Interviewer: The target is a DUF4123 domain-containing protein from Burkholderiales, possibly a single domain of it: MMNTAHWRVQELQHHSADIAWLNAEDARRAYEVAGLHDSKTHFGLNVNTVDSIERLVFGNDAATATKWLRARMPGTQQIVVVFGEDECFLCSSVFLVENWSDIFVPSRDDAMIYSHDTPLILFYCHENEIEVGQRRVFD

The starting binder is a nanobody, numbered sequentially along its chain: QVQLVESGGGLVQAGGSLRLSCAASGFTSPIQNMAWYRQAPGKEREWVAAIFPRIGLRKYADSVKGRFTISRDNAKNTVYLQMNSLKPEDTAVYYCYVRSDSGYWGQGTQVTVSA

This is the structural model for those sequences.
């Protein structure tokens, strides 16, 4: 069960209607999934496990970034956001697209984001950059 | 064309119970999660409880844990808030919230708890 005193839980508690923090067991599993697709050479997606990687450097224009994300996260999907081994939550893709700039803090956060419904996967980097791709299905 | 209609509010003495209902209709996208918020006079709207049906999760604000229960009727797209052991500080307008392709809000129902 996620520690409710954890600083990130407190920081995001105004989103409590849309964020479902994973318990310790499920968070560890999500962290393992994230680790399969983590790059060994840069802060981003592993080119050996993720196809069709596109990258955007987020500038000062959050609206452009939001539009870019919306185009690549079609429909309404259930997604997992993984900041760390004990900092994982579920939300809808629509919620993430609407609120990414409130959720991810430049210079602080790295996060893997993957869909339960499709092979869609993203990596937000602390340099305020994002990569989007499709996980290869390995059985 | 999305409609959220809350009902079940009213006046109740401290220690009493109320059950709120929120009937959701007109959704063309799947509902992802549902919640209740409340707003007391002069205060900001605060989250009370949420339900995530796909994963069977129910969440509560610390101030209501053990006293309030959120539930839903899968067949009717209706979410409920059972409020027990009510306190005067629970007095507020209670709002239904539903996440689908966007976040949607109901008009609210008044709950008043007298000492």
């Amino acid at each position: 069960m996620m520690n409710t005193a954890h600083w990130r839980v407190q920081e995001l508690q105004h989103h409590s209607a849309d964020i479902a923090w994973l318990n310790a067991e499920d968070a560890r599993r999500a962290y393992e999934v994230a680790g399969l697709h983590d790059s060994k050479t840069h802060f981003g997606l592993n080119v050996n496990t993720v196809d069709s990687i596109e990258r955007l450097v987020f500038g000062n224009d959050a609206a452009t970034a939001t539009k870019w994300l919306r185009a690549r996260m079609p429909g309404t999907q259930q997604i997992v956001v993984v900041f760390g081994e004990d900092e994982c939550f579920l939300c809808s893709s629509v919620f993430l697209v609407e609120n990414w700039s409130d959720i991810f803090v430049p210079s602080r956060d790295d996060a893997m984001i993957y869909s339960h419904d499709t092979p869609l996967i993203l990596f937000y980097c602390h340099e305020n950059e994002i990569e989007v791709g499709q996980r290869r299905v390995f059985d | 064309q999305v409609q959220l209609v809350e009902s079940g509010g009213g006046l109740v003495q401290a220690g009493g119970s109320l059950r709120l209902s929120c009937a959701a209709s007109g959704f063309t996208s799947p509902i992802q999660n549902m919640a209740w918020y409340r707003q007391a006079p002069g205060k900001e709207r605060e989250w009370v409880a949420a339900i995530f049906p796909r994963i069977g999760l129910r969440k509560y604000a610390d101030s209501v844990k053990g006293r309030f229960t959120i539930s839903r009727d899968n067949a009717k797209n209706t979410v409920y808030l059972q409020m027990n052991s009510l306190k005067p500080e629970d007095t507020a307008v209670y709002y239904c919230y539903v996440r689908s392709d966007s976040g949607y809000w109901g008009q609210g129902t008044q709950v008043t708890v007298s000492a």

How does it sit?

Designer: Every structure and outcome here is computed, not measured. The binder gathers around the target's Ser16 to Ala20 loop. Binder residues Ala35, Tyr37 and Trp47 pack against target Ala17, while Asn33 and Tyr97 hydrogen-bond to target Asp18. The binder's Arg99 forms salt bridges with target Asp18 and Glu98 and rests on Phe95. In CDR2, Ile55 meets target Leu90, Leu57 meets Ala20, and Lys59 hydrogen-bonds to the backbone of Ser16 and Ile19. This design is our initial baseline.

Interviewer: What does N33K do in CDR1?

Designer: Asn33 hydrogen-bonds to target Asp18 and the backbone of Ala17. The predicted effect is strongly negative, and the mutant has no reliable pose. Lysine could pair with aspartate, but it is probably too long to reproduce the short amide's bonds.

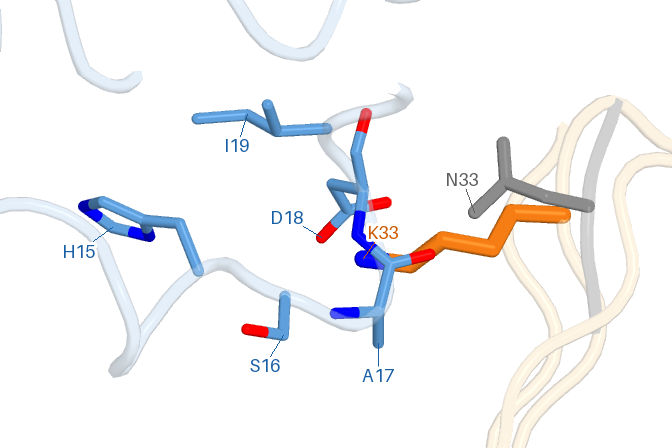
N33K overlaid on the baseline pose near target His15 to Ile19, with the old side chain gray, the new one orange and target residues blue. Only one of the repeated predictions is pictured each time, with dashes for its possible hydrogen bonds; only those that persist from model to model count as bonds in the text.

Interviewer: And S100Y, in CDR3?

Designer: Ser100 only grazes target Thr76 and Val94. This replacement has a large negative predicted effect. No convincing binding position emerges, perhaps because an aromatic ring crowds the interface or reshapes CDR3.

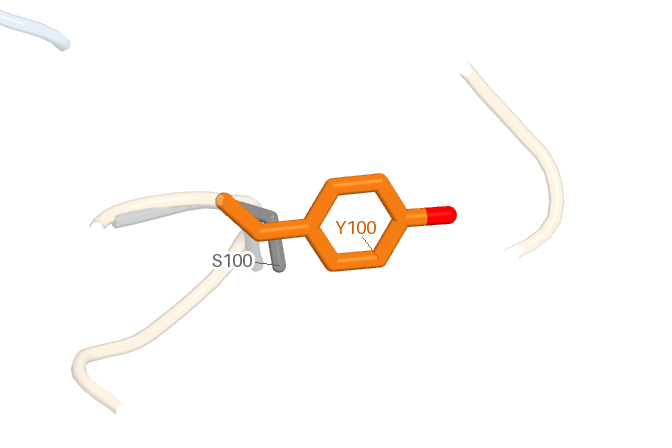
S100Y overlaid on the baseline pose, with no target residue close enough to draw.

Interviewer: What about Q32H?

Designer: Gln32, in CDR1, lies against target Thr76. The predicted effect is positive, so this mutant becomes the baseline. His32 packs instead on the target's strand residues Gln78, Cys91 and Ser92, and binder Ala50 gains contact with target Ala17. A flat, polar ring plausibly fits these strands better than flexible glutamine.

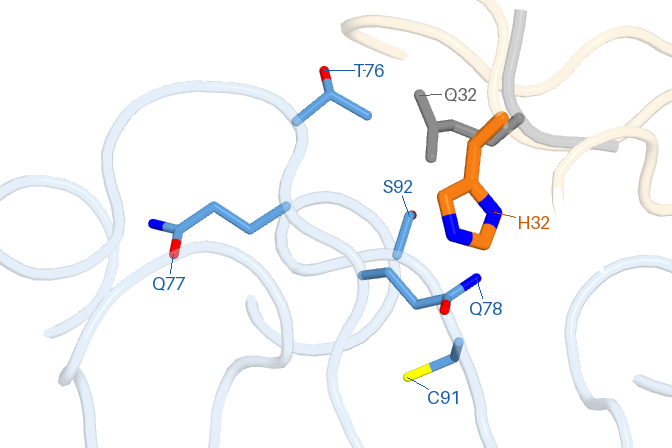
Q32H with target Thr76, Gln77, Gln78, Cys91 and Ser92.

Interviewer: How does F52W fare in CDR2?

Designer: Phe52 covers target Asp18, Ile19 and Ala20. With tryptophan, the predicted effect is sharply negative. The complex cannot be placed with confidence, which suggests that the larger ring does not fit against this loop.

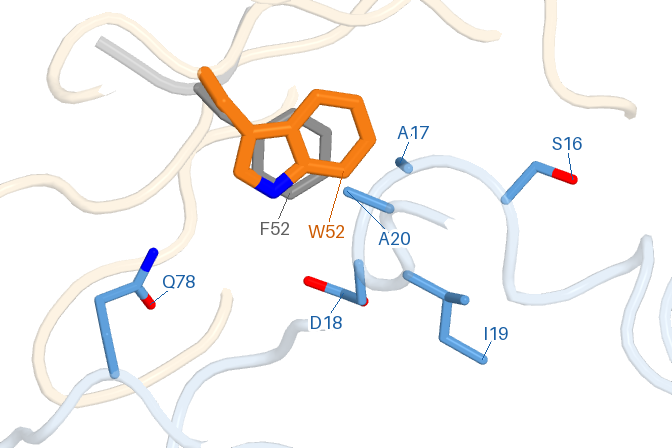
F52W with target Ser16 to Ala20 and Gln78.

Interviewer: What happens with G103P?

Designer: Gly103, in CDR3, just brushes target Glu98. Here the predicted effect is positive, and proline joins the baseline. Pro103 is equally peripheral, but binder Arg99 now packs against target Asp18 in addition to its salt bridge. Proline restricts the backbone, so it may steady CDR3 in a useful shape.

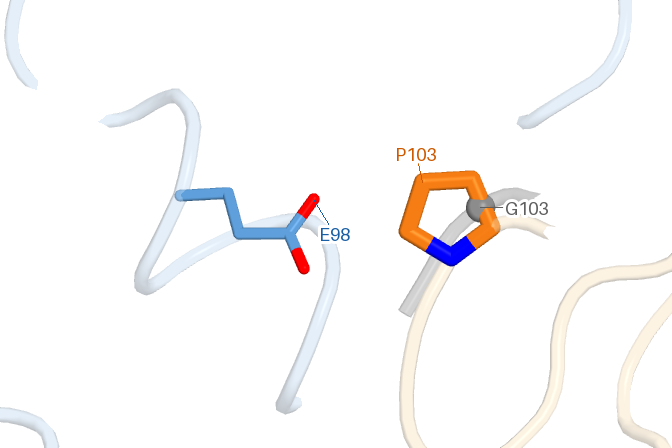
G103P with target Glu98.

Interviewer: And M34L?

Designer: Met34, in CDR1, has no lasting contact with the target. The predicted effect is negative, and large. Leu34 makes no steady contact either, but binder His32 loses target Cys91 and picks up Thr76. This position usually points into the nanobody core, so a branched side chain may disturb CDR1 from beneath.

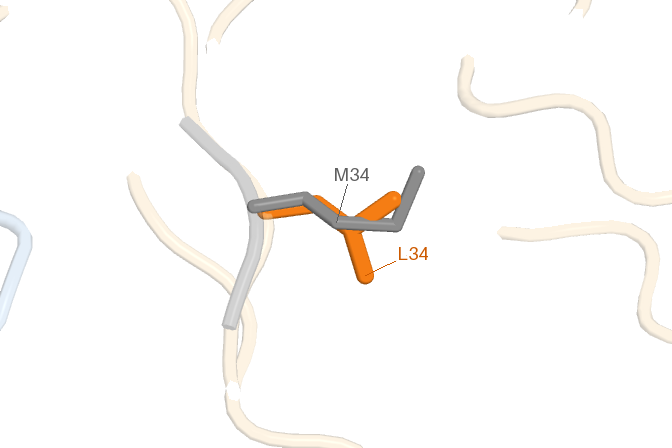
M34L, with no target residue near enough to draw.

Interviewer: What does S100A do?

Designer: Ser100 still skims target Thr76 and Val94. The predicted effect is neutral, so serine stays. Alanine touches them just as lightly, though binder Arg99 loses its packing on target Asp18. Taken with the tyrosine mutant, this suggests that small size matters more than the hydroxyl.

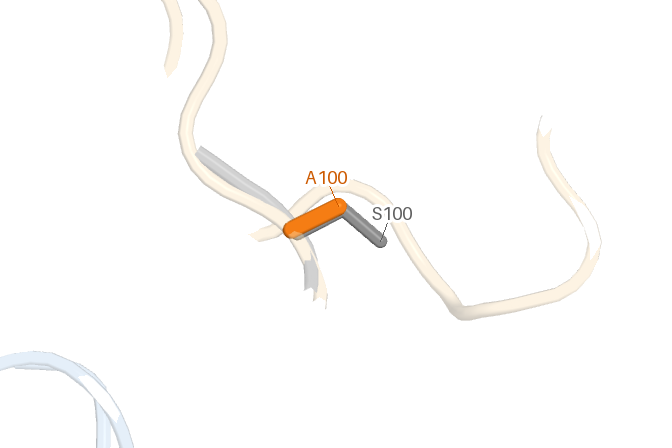
S100A, with no target residue in drawing range.

Interviewer: How about A50S, in CDR2?

Designer: Ala50 packs against target Ala17. For this mutant the predicted effect is negative. Ser50 trades that contact for a hydrogen bond to the backbone of target Ser16. The bond may not repay the cost of shielding a hydroxyl from water and losing a snug nonpolar contact.

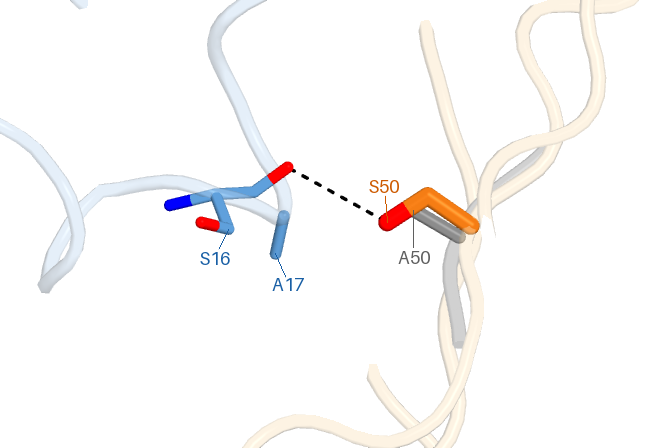
A50S with target Ser16 and Ala17.

Interviewer: What comes of D101Y?

Designer: Asp101, in CDR3, makes only glancing contact with target Thr76, Val94 and Glu98. A strongly negative effect is predicted, with no dependable pose. Such faint contacts do not explain it, although added bulk or lost charge could alter the loop.

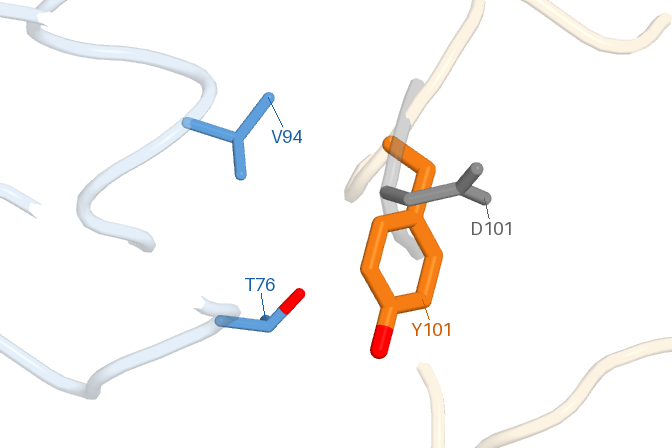
D101Y overlaid on the baseline pose near target Thr76 and Val94.

Interviewer: And H32M?

Designer: His32 rests on target Gln78, Cys91 and Ser92. The predicted effect is about neutral, and histidine remains. Met32 keeps Gln78 and Ser92 but exchanges Cys91 for Thr76, while binder Arg99 stops packing on target Asp18. A ring is apparently not essential: methionine seems to cover this patch comparably.

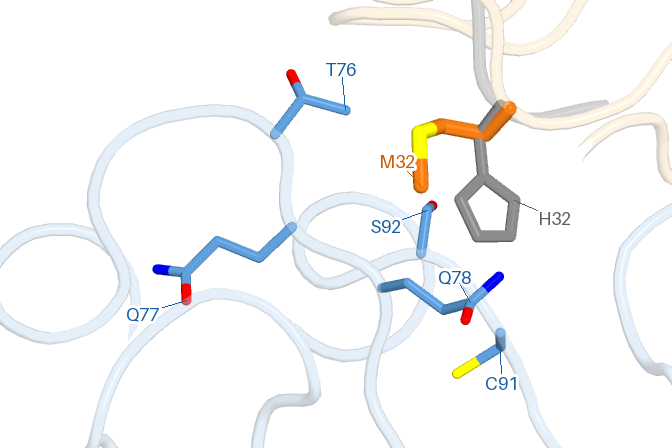
H32M with target Thr76, Gln77, Gln78, Cys91 and Ser92.

Interviewer: What about R58T?

Designer: Arg58, in CDR2, makes no consistent contact with the target. Its replacement has a positive predicted effect and is carried into the baseline. Thr58 makes none either, so the contacts leave the gain unexplained. Threonine favors strands and might support the neighboring Leu57 and Lys59, but that is conjecture.

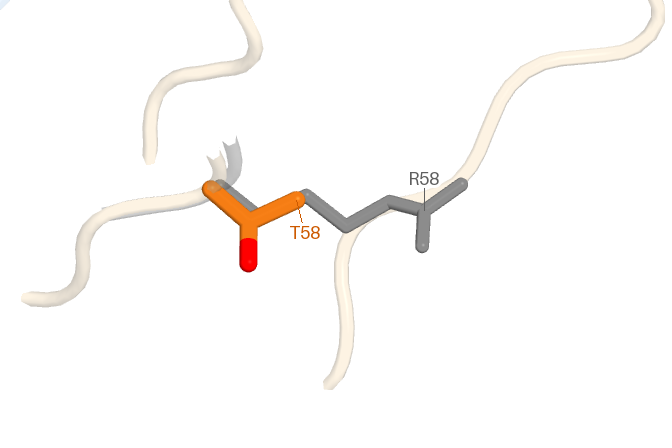
R58T, with no target residue close enough to draw.

Interviewer: How does R54K turn out?

Designer: Arg54, in CDR2, packs on target Gln78 and forms a salt bridge with Asp117. The predicted effect comes out negative. Lysine keeps the salt bridge but loses Gln78. Charge alone therefore seems insufficient, with arginine's broad, flat tip probably supplying the packing.

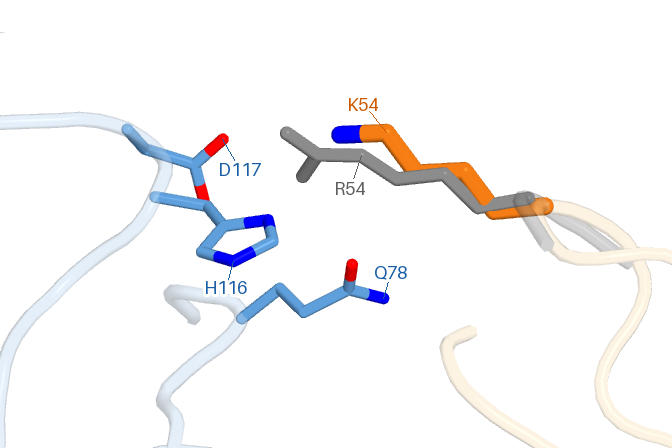
R54K with target Gln78, His116 and Asp117.

Interviewer: And S29D, in CDR1?

Designer: Ser29 scarcely reaches target Thr76. The predicted effect is neutral, leaving the baseline unchanged. Aspartate's contact is just as slight, and its charge presumably stays in water at the rim of the interface.

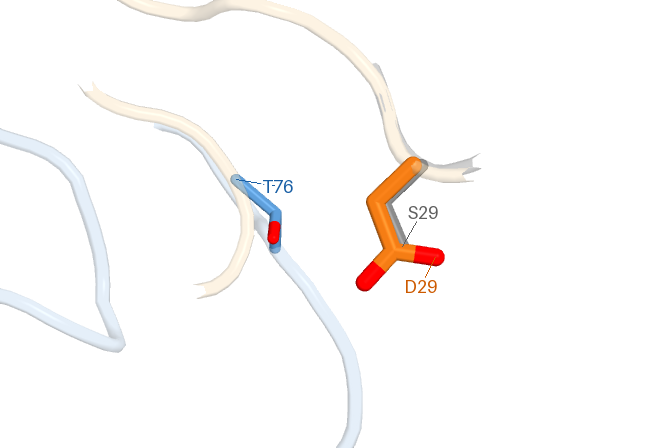
S29D with target Thr76.

Interviewer: What does A50M do?

Designer: Ala50 sits against target Ala17. The predicted effect is heavily negative. Met50 reaches both Ala17 and Ala20, but the pose shifts. Binder Phe52 loses target Ile19, Ile55 loses Leu90, and Lys59 loses its bond to the Ser16 backbone. The longer side chain likely wedges the partners out of alignment.

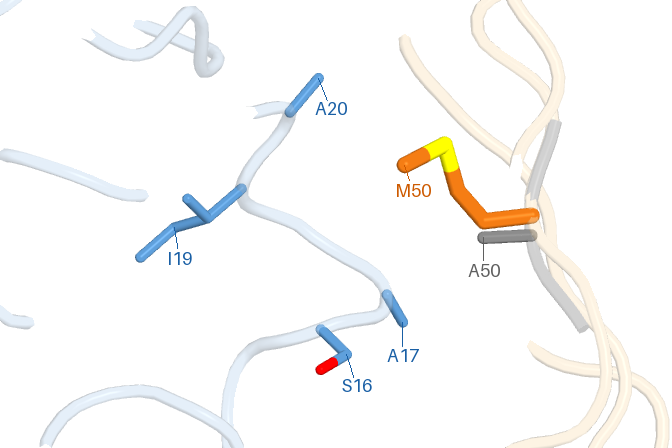
A50M with target Ser16, Ala17, Ile19 and Ala20.

Interviewer: What about F52M?

Designer: Phe52 lies across target Asp18, Ile19 and Ala20. Methionine brings a large negative predicted effect, and no trustworthy pose is found. Since tryptophan also fares badly, the site seems to need the phenyl ring's particular size and shape, beyond mere hydrophobicity.

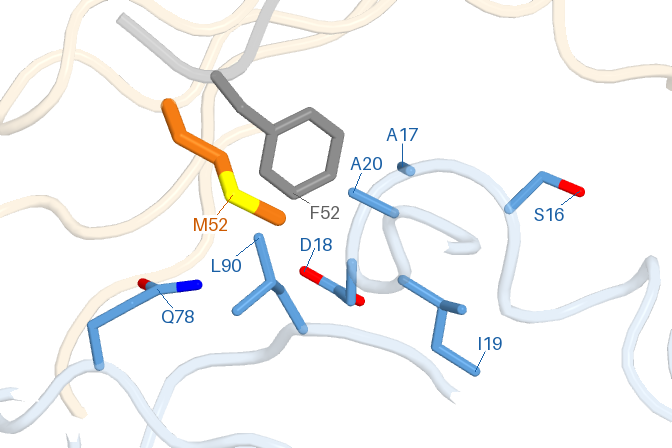
F52M with target Ser16 to Ala20, Gln78 and Leu90.

Interviewer: And S100A, with Thr58 now in place?

Designer: Ser100 remains at the fringe of target Thr76 and Val94. Again the predicted effect is neutral, and serine is kept. Alanine makes the same faint contacts, consistent with either small residue serving here.

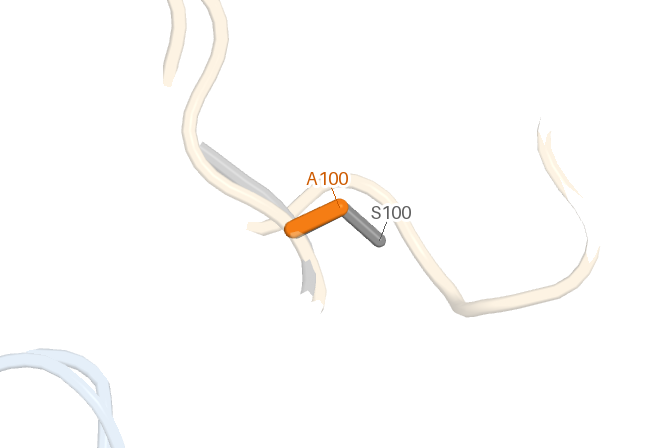
S100A, with no target residue near enough to draw.

Interviewer: Which design is best overall?

Designer: The one carrying Q32H, R58T and G103P. Its predicted interface is confident, with His32 also hydrogen-bonding to the backbone of target Cys91, and the combined predicted effect relative to the start is strongly positive. Its sequence is: QVQLVESGGGLVQAGGSLRLSCAASGFTSPIHNMAWYRQAPGKEREWVAAIFPRIGLTKYADSVKGRFTISRDNAKNTVYLQMNSLKPEDTAVYYCYVRSDSPYWGQGTQVTVSA

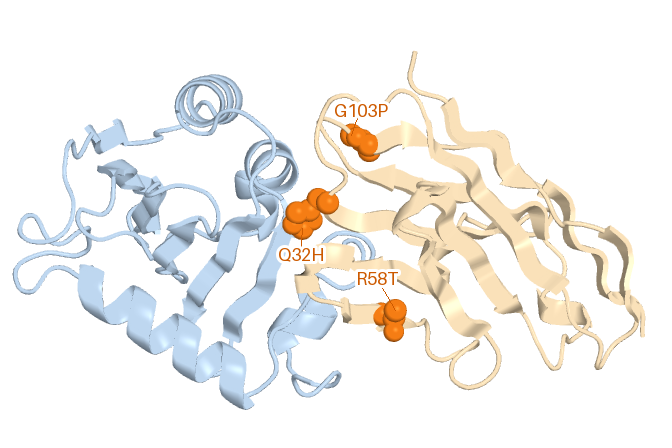
The whole final complex, with the target pale blue, the binder pale orange and side chains that differ from the start as orange spheres.

Interviewer: So what does this target want from a binder?

Designer: The predictions favor a close fit around the target's Ser16 to Ala20 loop. On the binder, that means a short hydrogen-bonding Asn33, a small nonpolar Ala50 and the phenyl ring of Phe52. Tyr37, Trp47, Lys59, Tyr97 and Arg99 also hold this loop, although no replacement tests them.

Beside the loop, the predictions favor histidine or methionine at binder position 32 against target Gln78 and Ser92, and arginine at 54 to engage both Gln78 and Asp117. Among binder residues with little or no target contact, they favor Met34, Thr58 and Pro103, possibly for structural support.

They disfavor extra bulk at 33, 50 and 52, serine at 50, methionine at 52, leucine at 34, lysine at 54 and tyrosine at 100 or 101. A new contact is expected to help only if the surrounding fit survives.